The target was a DUF3052 domain-containing protein.

Target sequence: MAADHILAEQLGLKPGIRCWFHNLPEALRARIDADALGIEEQPTATDGLQCAVLCASDSDALRRELTALAPLMATKGIVWILLPVSGGTAELERMDHLAAPVNLVIADTCGFDENWSGTKLIGR

Starting nanobody sequence, numbered sequentially rather than by an antibody scheme: DVQLVESGGGLVQPGGSLRLSCAASESINSRSQLAWYRQGPGEQRELVAVILSGGITIYADSVKGRFTISRDNAKNMVYLLMSNLRPEDTAVYYCNRFGSGPWGQGTQVTVSS

The predicted pose of the binder on its target:
């Protein structure tokens, strides 16, 4: 069976890019096959990341992770923050507060399924 | 220049219903995720509802179960159906692209007996 190209396309996962996935919910993680997509999945956040996808489970933890992650991202690197739809609009509004201190801006928001949305952050 | 035009506000009694409309002047707004915000007297503007690509909707806790956001892609329109309105829903309602964009004049909703 073919890999799930819909989620990969939504996230911008292209062959050859260096990616890191952290705390993804199982329903989304199971849809990402790094070998089938041809992406270079890193086991830890490393310098020069082109795409990072993080689950937003705790605002303090997310803030700390974004602070540590941002200087590791490649110049045009993309950071996706996953948010539960059940968290409501309050979770979406917090992304502005989290992105600005690390010099990231919100470029897009995407619904992935009925349980998960994502906010795309890019460098200023 | 992108324009967002809100309409459909008015004076309504508690428990009543209203349907707000938002028209985008250009296709960029119809491809963007659209949202409704509101600003009550003396309050900061708050996000009320968002419709994302693929039809995923997200609501503020204060309006869940009472408000429904929807869109008509053919007309570049987004709607907010408000049911079981309460006095605390009194506000100027704004439509905007989620995450950015200039603010329009809004449409006033007043819930009063």
């Amino acid at each position: 069976m073919a890999a799930d190209h819909i989620l990969a396309e939504q996230l911008g996962l292209k062959p050859g890019i260096r990616c890191w996935f952290h705390n993804l919910p199982e329903a989304l993680r199971a849809r990402i096959d790094a070998d089938a997509l041809g992406i270079e999945e890193q086991p830890t956040a490393t310098d020069g990341l082109q795409c990072a996808v993080l689950c937003a489970s705790d605002s303090d933890a997310l803030r700390r992770e974004l602070t540590a992650l941002a200087p590791l991202m490649a110049t045009k690197g993309i950071v996706w923050i996953l948010l539960p739809v059940s968290g409501g609009t309050a979770e979406l509004e917090r992304m502005d507060h989290l992105a600005a201190p690390v010099n990231l801006v919100i470029a897009d928001t995407c619904g992935f399924d009925e349980n998960w949305s994502g906010t795309k952050l890019i460098g200023r | 220049d992108v324009q967002l035009v809100e309409s459909g506000g008015g004076l309504v009694q508690p428990g009543g219903s209203l349907r707000l409309s938002c028209a985008a002047s250009e296709s960029i707004n119809s491809r963007s995720q659209l949202a409704w915000y509101r600003q009550g007297p003396g309050e900061q503007r708050e996000l009320v509802a968002v419709i994302l690509s693929g039809g995923i909707t997200i609501y503020a806790d204060s309006v869940k179960g009472r408000f429904t956001i929807s869109r008509d892609n053919a007309k570049n329109m987004v709607y907010l159906l408000m049911s079981n309105l309460r006095p605390e829903d009194t506000a100027v309602y704004y439509c905007n692209r989620f995450g950015s964009g200039p603010w329009g004049q809004g449409t006033q909703v007043t819930v009063s007996s």

All structures and binding outcomes described here came from computation, not from experiment.

## Design 1: G54->N

Introduced into the starting nanobody, which served as the first parent, G54->N produced a large predicted loss in binding. This CDR2 glycine had no consistent contact with the target, and the variant could not be placed reliably, so contacts did not explain the loss. The loop may have needed glycine's small size or backbone freedom.

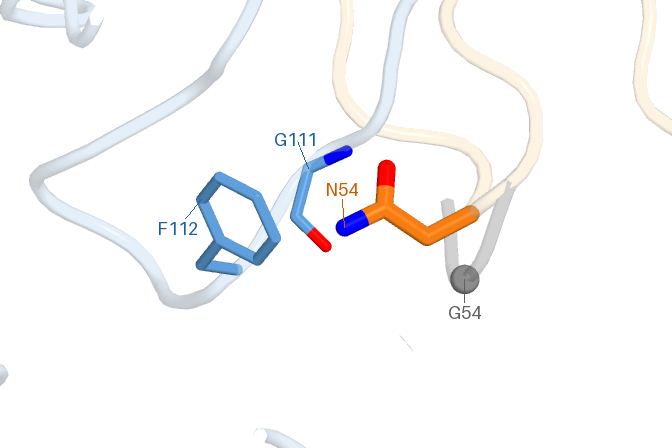
G54->N near target G111 and F112, with the old residue in gray, the new side chain in orange and target residues in blue. Each close-up shows one of several predicted models, with close polar atoms joined by dashes; the description keeps to bonds found in a majority of the models.

## Design 2: I58->T

The I58->T variant was expected to bind far more weakly than the parent. In CDR2, I58 had rested against target G88, T89 and L92, whereas threonine gave no dependable binding arrangement. A smaller, more polar side chain probably covered this patch poorly.

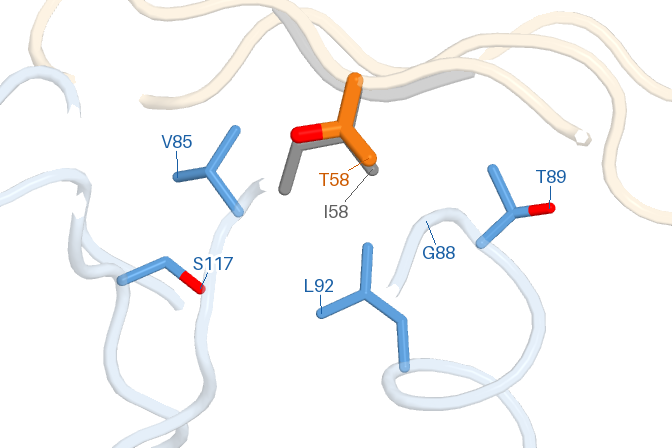
I58->T laid onto the parent's pose, with target V85, G88, T89 and L92.

## Design 3: Q33->L/I56->R/I58->E

Carrying Q33->L/I56->R/I58->E, the binder formed a much weaker modelled interaction than the parent. Binder Q33 had hydrogen-bonded to the backbone of target T109, I56 had lain against target G111 and D113, and I58 had covered the patch around target L92. No reliable complex emerged. Removing a hydrogen-bonding amide and charging two packing positions could each have contributed.

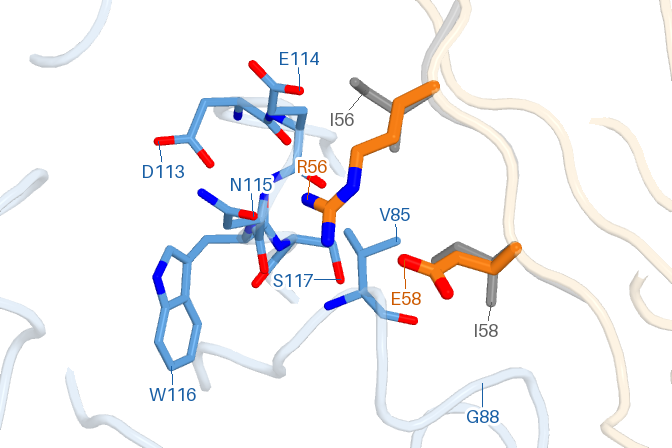
I58->E and I56->R laid onto the parent's pose, with target residues including V85, G88 and D113.

## Design 4: L52->V/S53->D

For L52->V/S53->D, predicted affinity fell sharply relative to the parent. Binder L52 had packed against target T109 and G111, while its CDR2 neighbour S53 only grazed target C110 and G111. The variant had no trustworthy pose, and the effects of a shorter side chain and an added charge could not be separated.

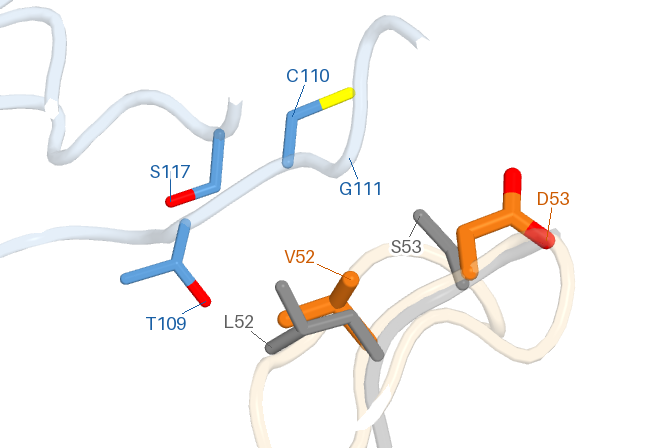
L52->V/S53->D beside target T109, C110 and G111.

## Design 5: I58->Q

In the parent, still the starting nanobody, I58->Q caused a large loss in computed binding. The packing of I58 against target G88, T89 and L92 again gave way to an uncertain placement. Since both short and long polar residues fared badly, hydrophobic character seemed to matter here.

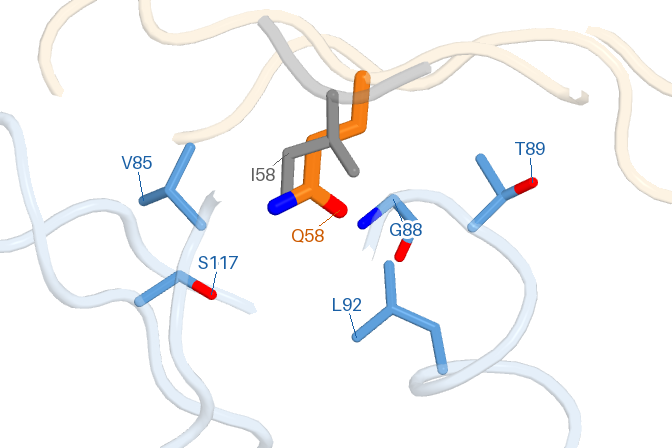
I58->Q with target V85, G88, T89 and L92.

## Design 6: T57->K

The T57->K variant was expected to bind more tightly than the parent. Threonine and lysine at this CDR2 position both merely brushed target V85, leaving the gain unexplained by contacts. This design became the parent.

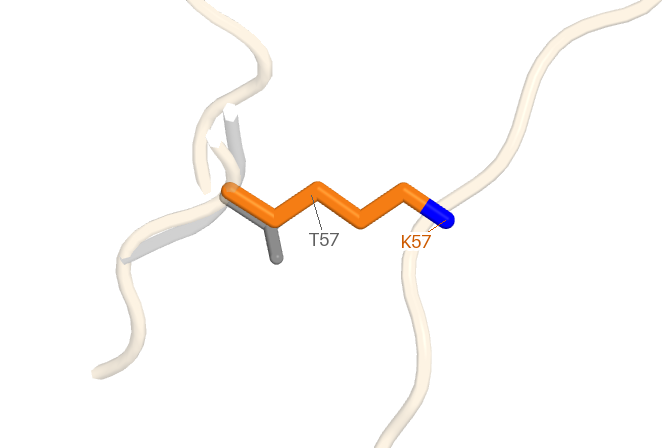
T57->K, with no target residue close enough to be drawn.

## Design 7: Q33->N/I56->V

With Q33->N/I56->V, the modelled interaction was stronger than the parent's. In CDR1, N33 kept the hydrogen bond to the backbone of target T109 but lacked the one Q33 made to target D108 in this parent. Binder V56 still met target G111 and D113 but no longer V85, and framework L47 lost a backbone hydrogen bond to target T89. These losses offered no clear reason for the improvement. Both replacements were carried forward.

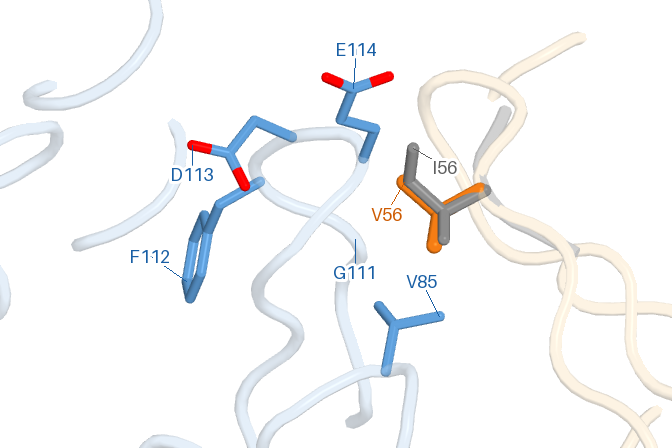
I56->V with target V85, G111 and D113.

## Design 8: V50->Y

Predicted affinity dropped far below the parent's for V50->Y. In CDR2, V50 had made only glancing contact with target T89 and L92, and the tyrosine variant could not be positioned with confidence. The available space was perhaps too small for an aromatic ring.

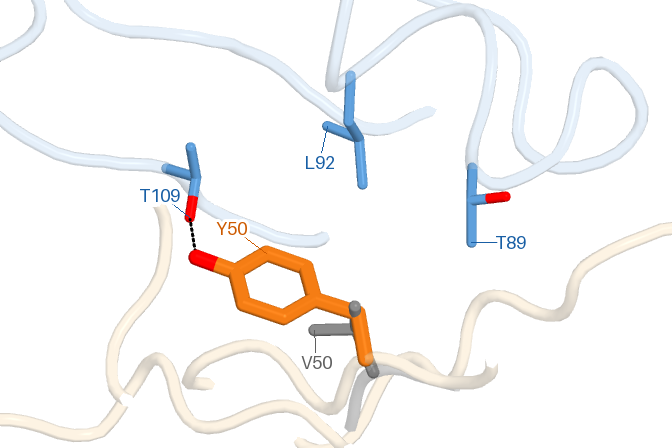
V50->Y with target T89, L92 and T109.

## Design 9: G99->R

Introducing G99->R into the parent produced a predicted gain in binding. The CDR3 glycine had made no lasting contact. Arginine formed a salt bridge with target D96, packed against target I106, and hydrogen-bonded to target T109 and the backbone of L92. Its long chain and positive, hydrogen-donating tip apparently suited this mixture of nonpolar surface and oxygen acceptors. The replacement was retained.

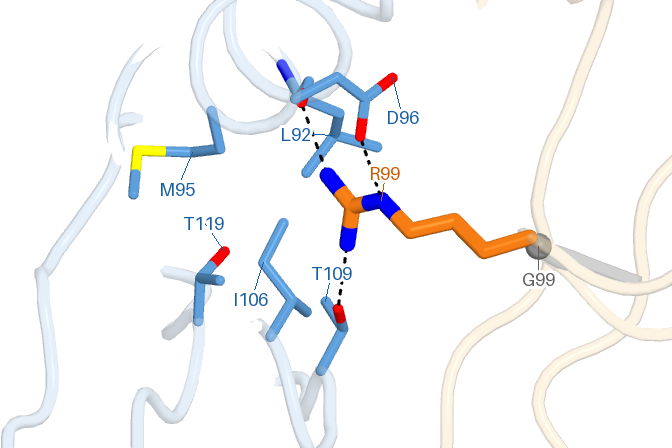
G99->R among target L92, D96, I106 and T109.

## Design 10: N33->H/V56->L

The N33->H/V56->L variant was expected to bind much more weakly than the parent. Binder N33 had hydrogen-bonded to target D108 and the T109 backbone in this parent, whereas H33 only skimmed target I106 and A107. The binder shifted, and its residue 56 left target V85, G111 and D113 for T109. Binder L52 and S53 lost their hold on target G111, although F98 and R99 gained packing against target D96. Either larger side chain might have disturbed the fit along the strand.

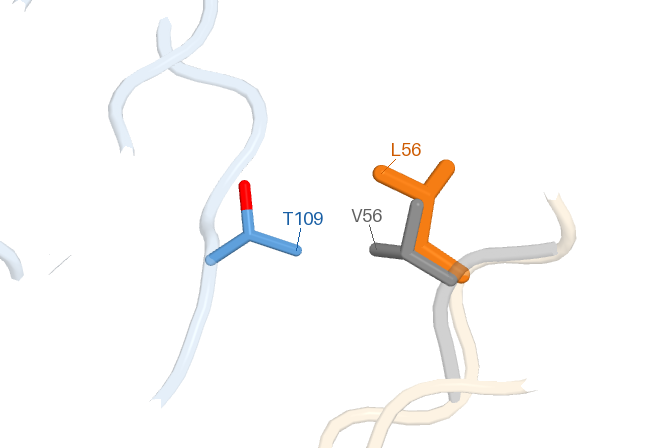
V56->L near target T109, with the old binder laid onto the new pose.

## Design 11: R31->I/S53->T/S100->G

Carrying R31->I/S53->T/S100->G, the binder formed a stronger predicted interaction than the parent. Binder positions 31 and 100 had no regular target contact before or after. S53 had bonded backbone to backbone with target G111, and T53 also hydrogen-bonded to that backbone. Binder L52 and V56 lost packing against target C110 and V85, respectively. The contacts did not account for the gain or single out a replacement, and all three entered the parent.

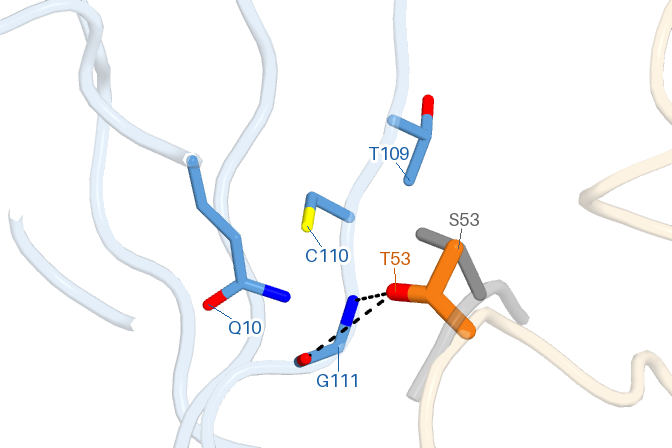
S53->T with target Q10, T109, C110 and G111.

## Design 12: T53->Q

For T53->Q, computed affinity stayed about level with the parent's. Glutamine kept a hydrogen bond to the backbone of target G111, added others to target D108 and the T109 backbone, and packed against C110. The cost of ordering and desolvating a longer polar side chain may have offset these additions. The parent kept T53.

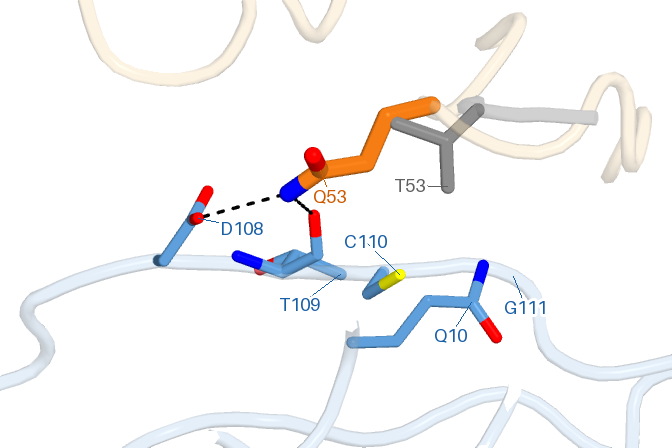
T53->Q with target D108, T109, C110 and G111.

## Design 13: F98->T

Placed in the parent, F98->T produced a large predicted loss in binding. The CDR3 phenylalanine had packed against target L92 and T109, while threonine scarcely reached T109. Binder R99 also lost both its hydrogen bonds to those residues, and K64 its bond to the backbone of target S86. New bonds from binder S32 and N33 to target D108 did not compensate. The ring probably provided nonpolar bulk and helped position the neighbouring arginine.

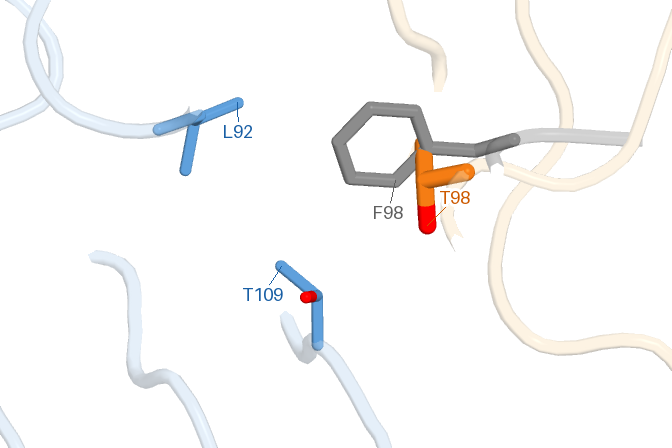
F98->T with target L92 and T109.

## Design 14: L52->I/T53->I/F98->L

The L52->I/T53->I/F98->L variant was expected to bind more weakly than the parent. Binder residue 52 exchanged target T109 for C110 while keeping G111, I53 lost the hydrogen bond to target G111, and L98 reached target T109 but not L92. Any of the three replacements could have been responsible.

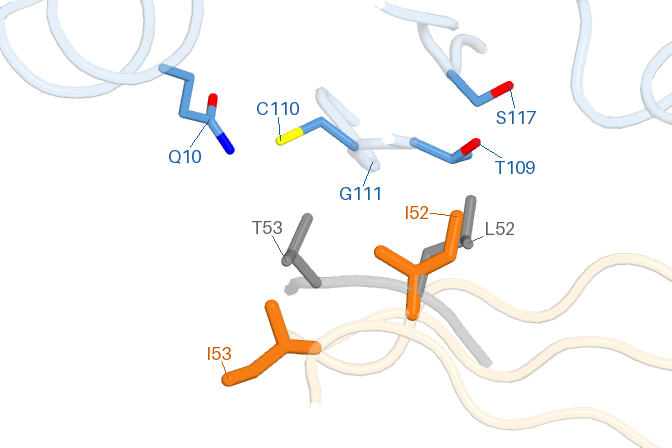
L52->I and T53->I with target T109, C110 and G111.

## Design 15: N29->S

With N29->S, the modelled interaction roughly matched the parent's. Neither residue at this CDR1 position engaged the target consistently, which fitted the neutral result, although binder L52 gained contact with target C110. The replacement was not kept.

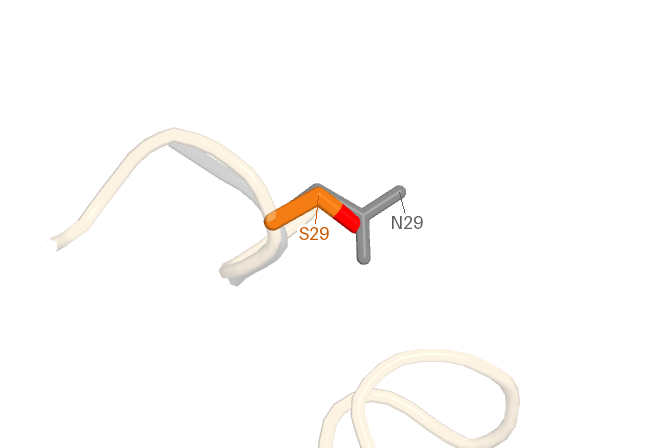
N29->S, with no target residue near enough to be drawn.

## Design 16: N33->V/Y59->N

For N33->V/Y59->N, predicted affinity fell relative to the parent. Binder V33, whose side chain cannot hydrogen-bond, lost the bond to the backbone of target T109 and hardly touched that residue. N59 preserved the main-chain bond that Y59 made with target T89. The contacts thus pointed to position 33, although this design alone could not isolate it.

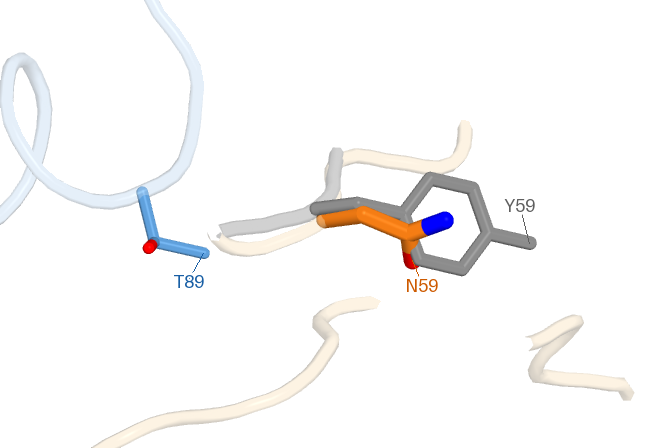
Y59->N beside target T89.

## Design 17: S30->G/S32->N

Introduced into the parent, S30->G/S32->N produced essentially no change in predicted binding. Neither CDR1 serine had a persistent target contact; G30 likewise had none, and N32 only grazed target D108. The parent was left unchanged.

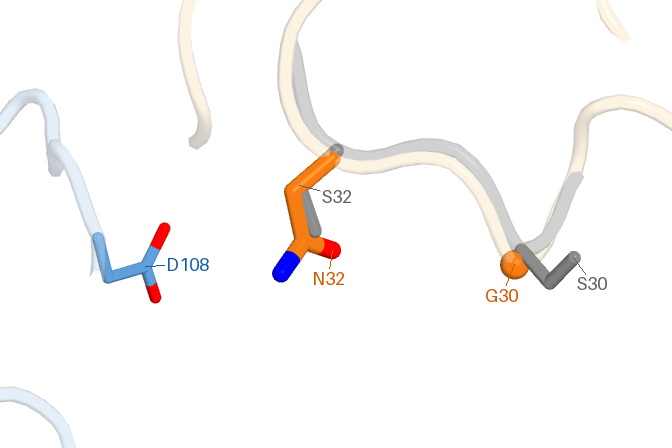
S30->G/S32->N with target D108.

## Design 18: R99->E

The R99->E variant was expected to bind less tightly than the parent. Glutamate gave up the salt bridge with target D96 and the contacts with target L92, I106 and T109, and brought a negative charge close to target D108. Both the lost interactions and repulsion from this acidic surface probably contributed.

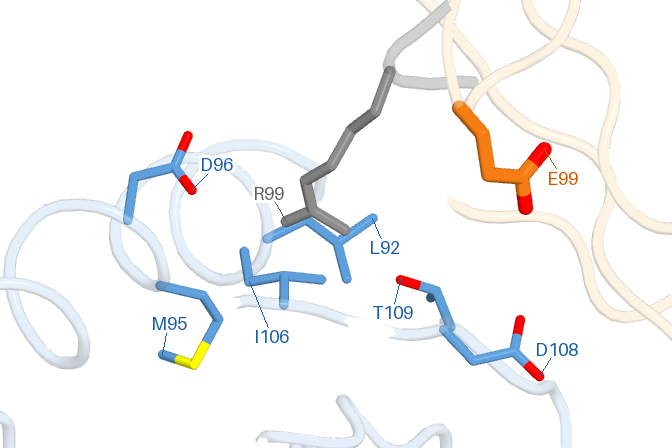
R99->E with target L92, D96, I106, D108 and T109.

## Design 19: Y59->N

Carrying Y59->N alone, the binder formed a predicted interaction about as strong as the parent's. The main-chain bond to target T89 persisted, though binder K64 lost its bond to target S86. This suggested that N33->V had caused the loss in design 16. The parent retained Y59.

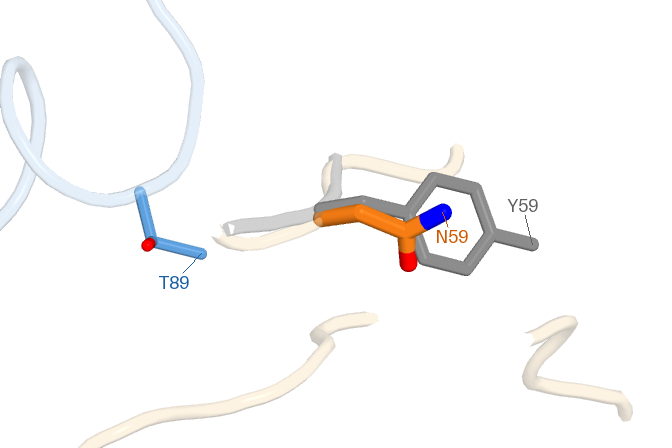
Y59->N with target T89.

## What the predictions favored

Design 11 was the best overall and was predicted to bind far better than the starting nanobody. It carried R31->I/Q33->N/S53->T/I56->V/T57->K/G99->R/S100->G.

Final sequence: DVQLVESGGGLVQPGGSLRLSCAASESINSISNLAWYRQGPGEQRELVAVILTGGVKIYADSVKGRFTISRDNAKNMVYLLMSNLRPEDTAVYYCNRFRGGPWGQGTQVTVSS

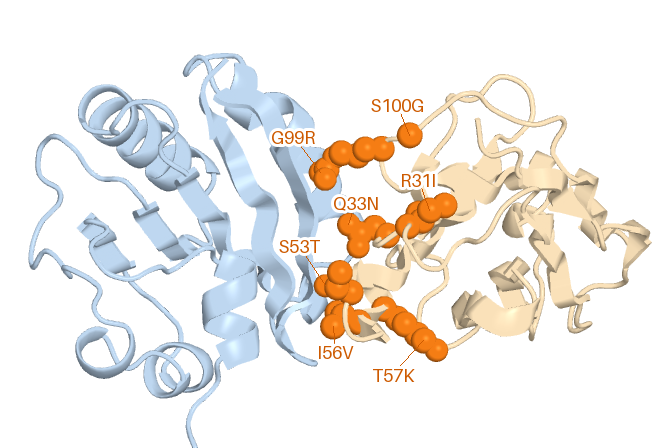
The final complex, with the target in pale blue, the binder in pale orange and side chains that differ from the start as orange spheres.

The predictions favored a binder that gripped both the target's helical region around T89 and L92 and its strand from T109 to D113. On the helical side, they favored a hydrophobic isoleucine at binder position 58, accompanied by packing from L47 and backbone-mediated hydrogen bonds involving binder Y59, A60 and K64. Along the strand, they favored aliphatic residues at binder positions 52 and 56, an amide at 33 and an uncharged polar residue at 53, although much of this evidence came from combined replacements. CDR3 bridged the two regions, with an aromatic ring at 98 and an arginine at 99 paired with target D96.

The predictions disfavored polar residues at binder position 58, tyrosine at 50, asparagine in place of G54, a small polar residue at 98 and a negative charge at 99. The replacements tried at 29, 30, 32 and 59 made little difference, and extra hydrogen bonds from position 53 did not in themselves improve predicted binding.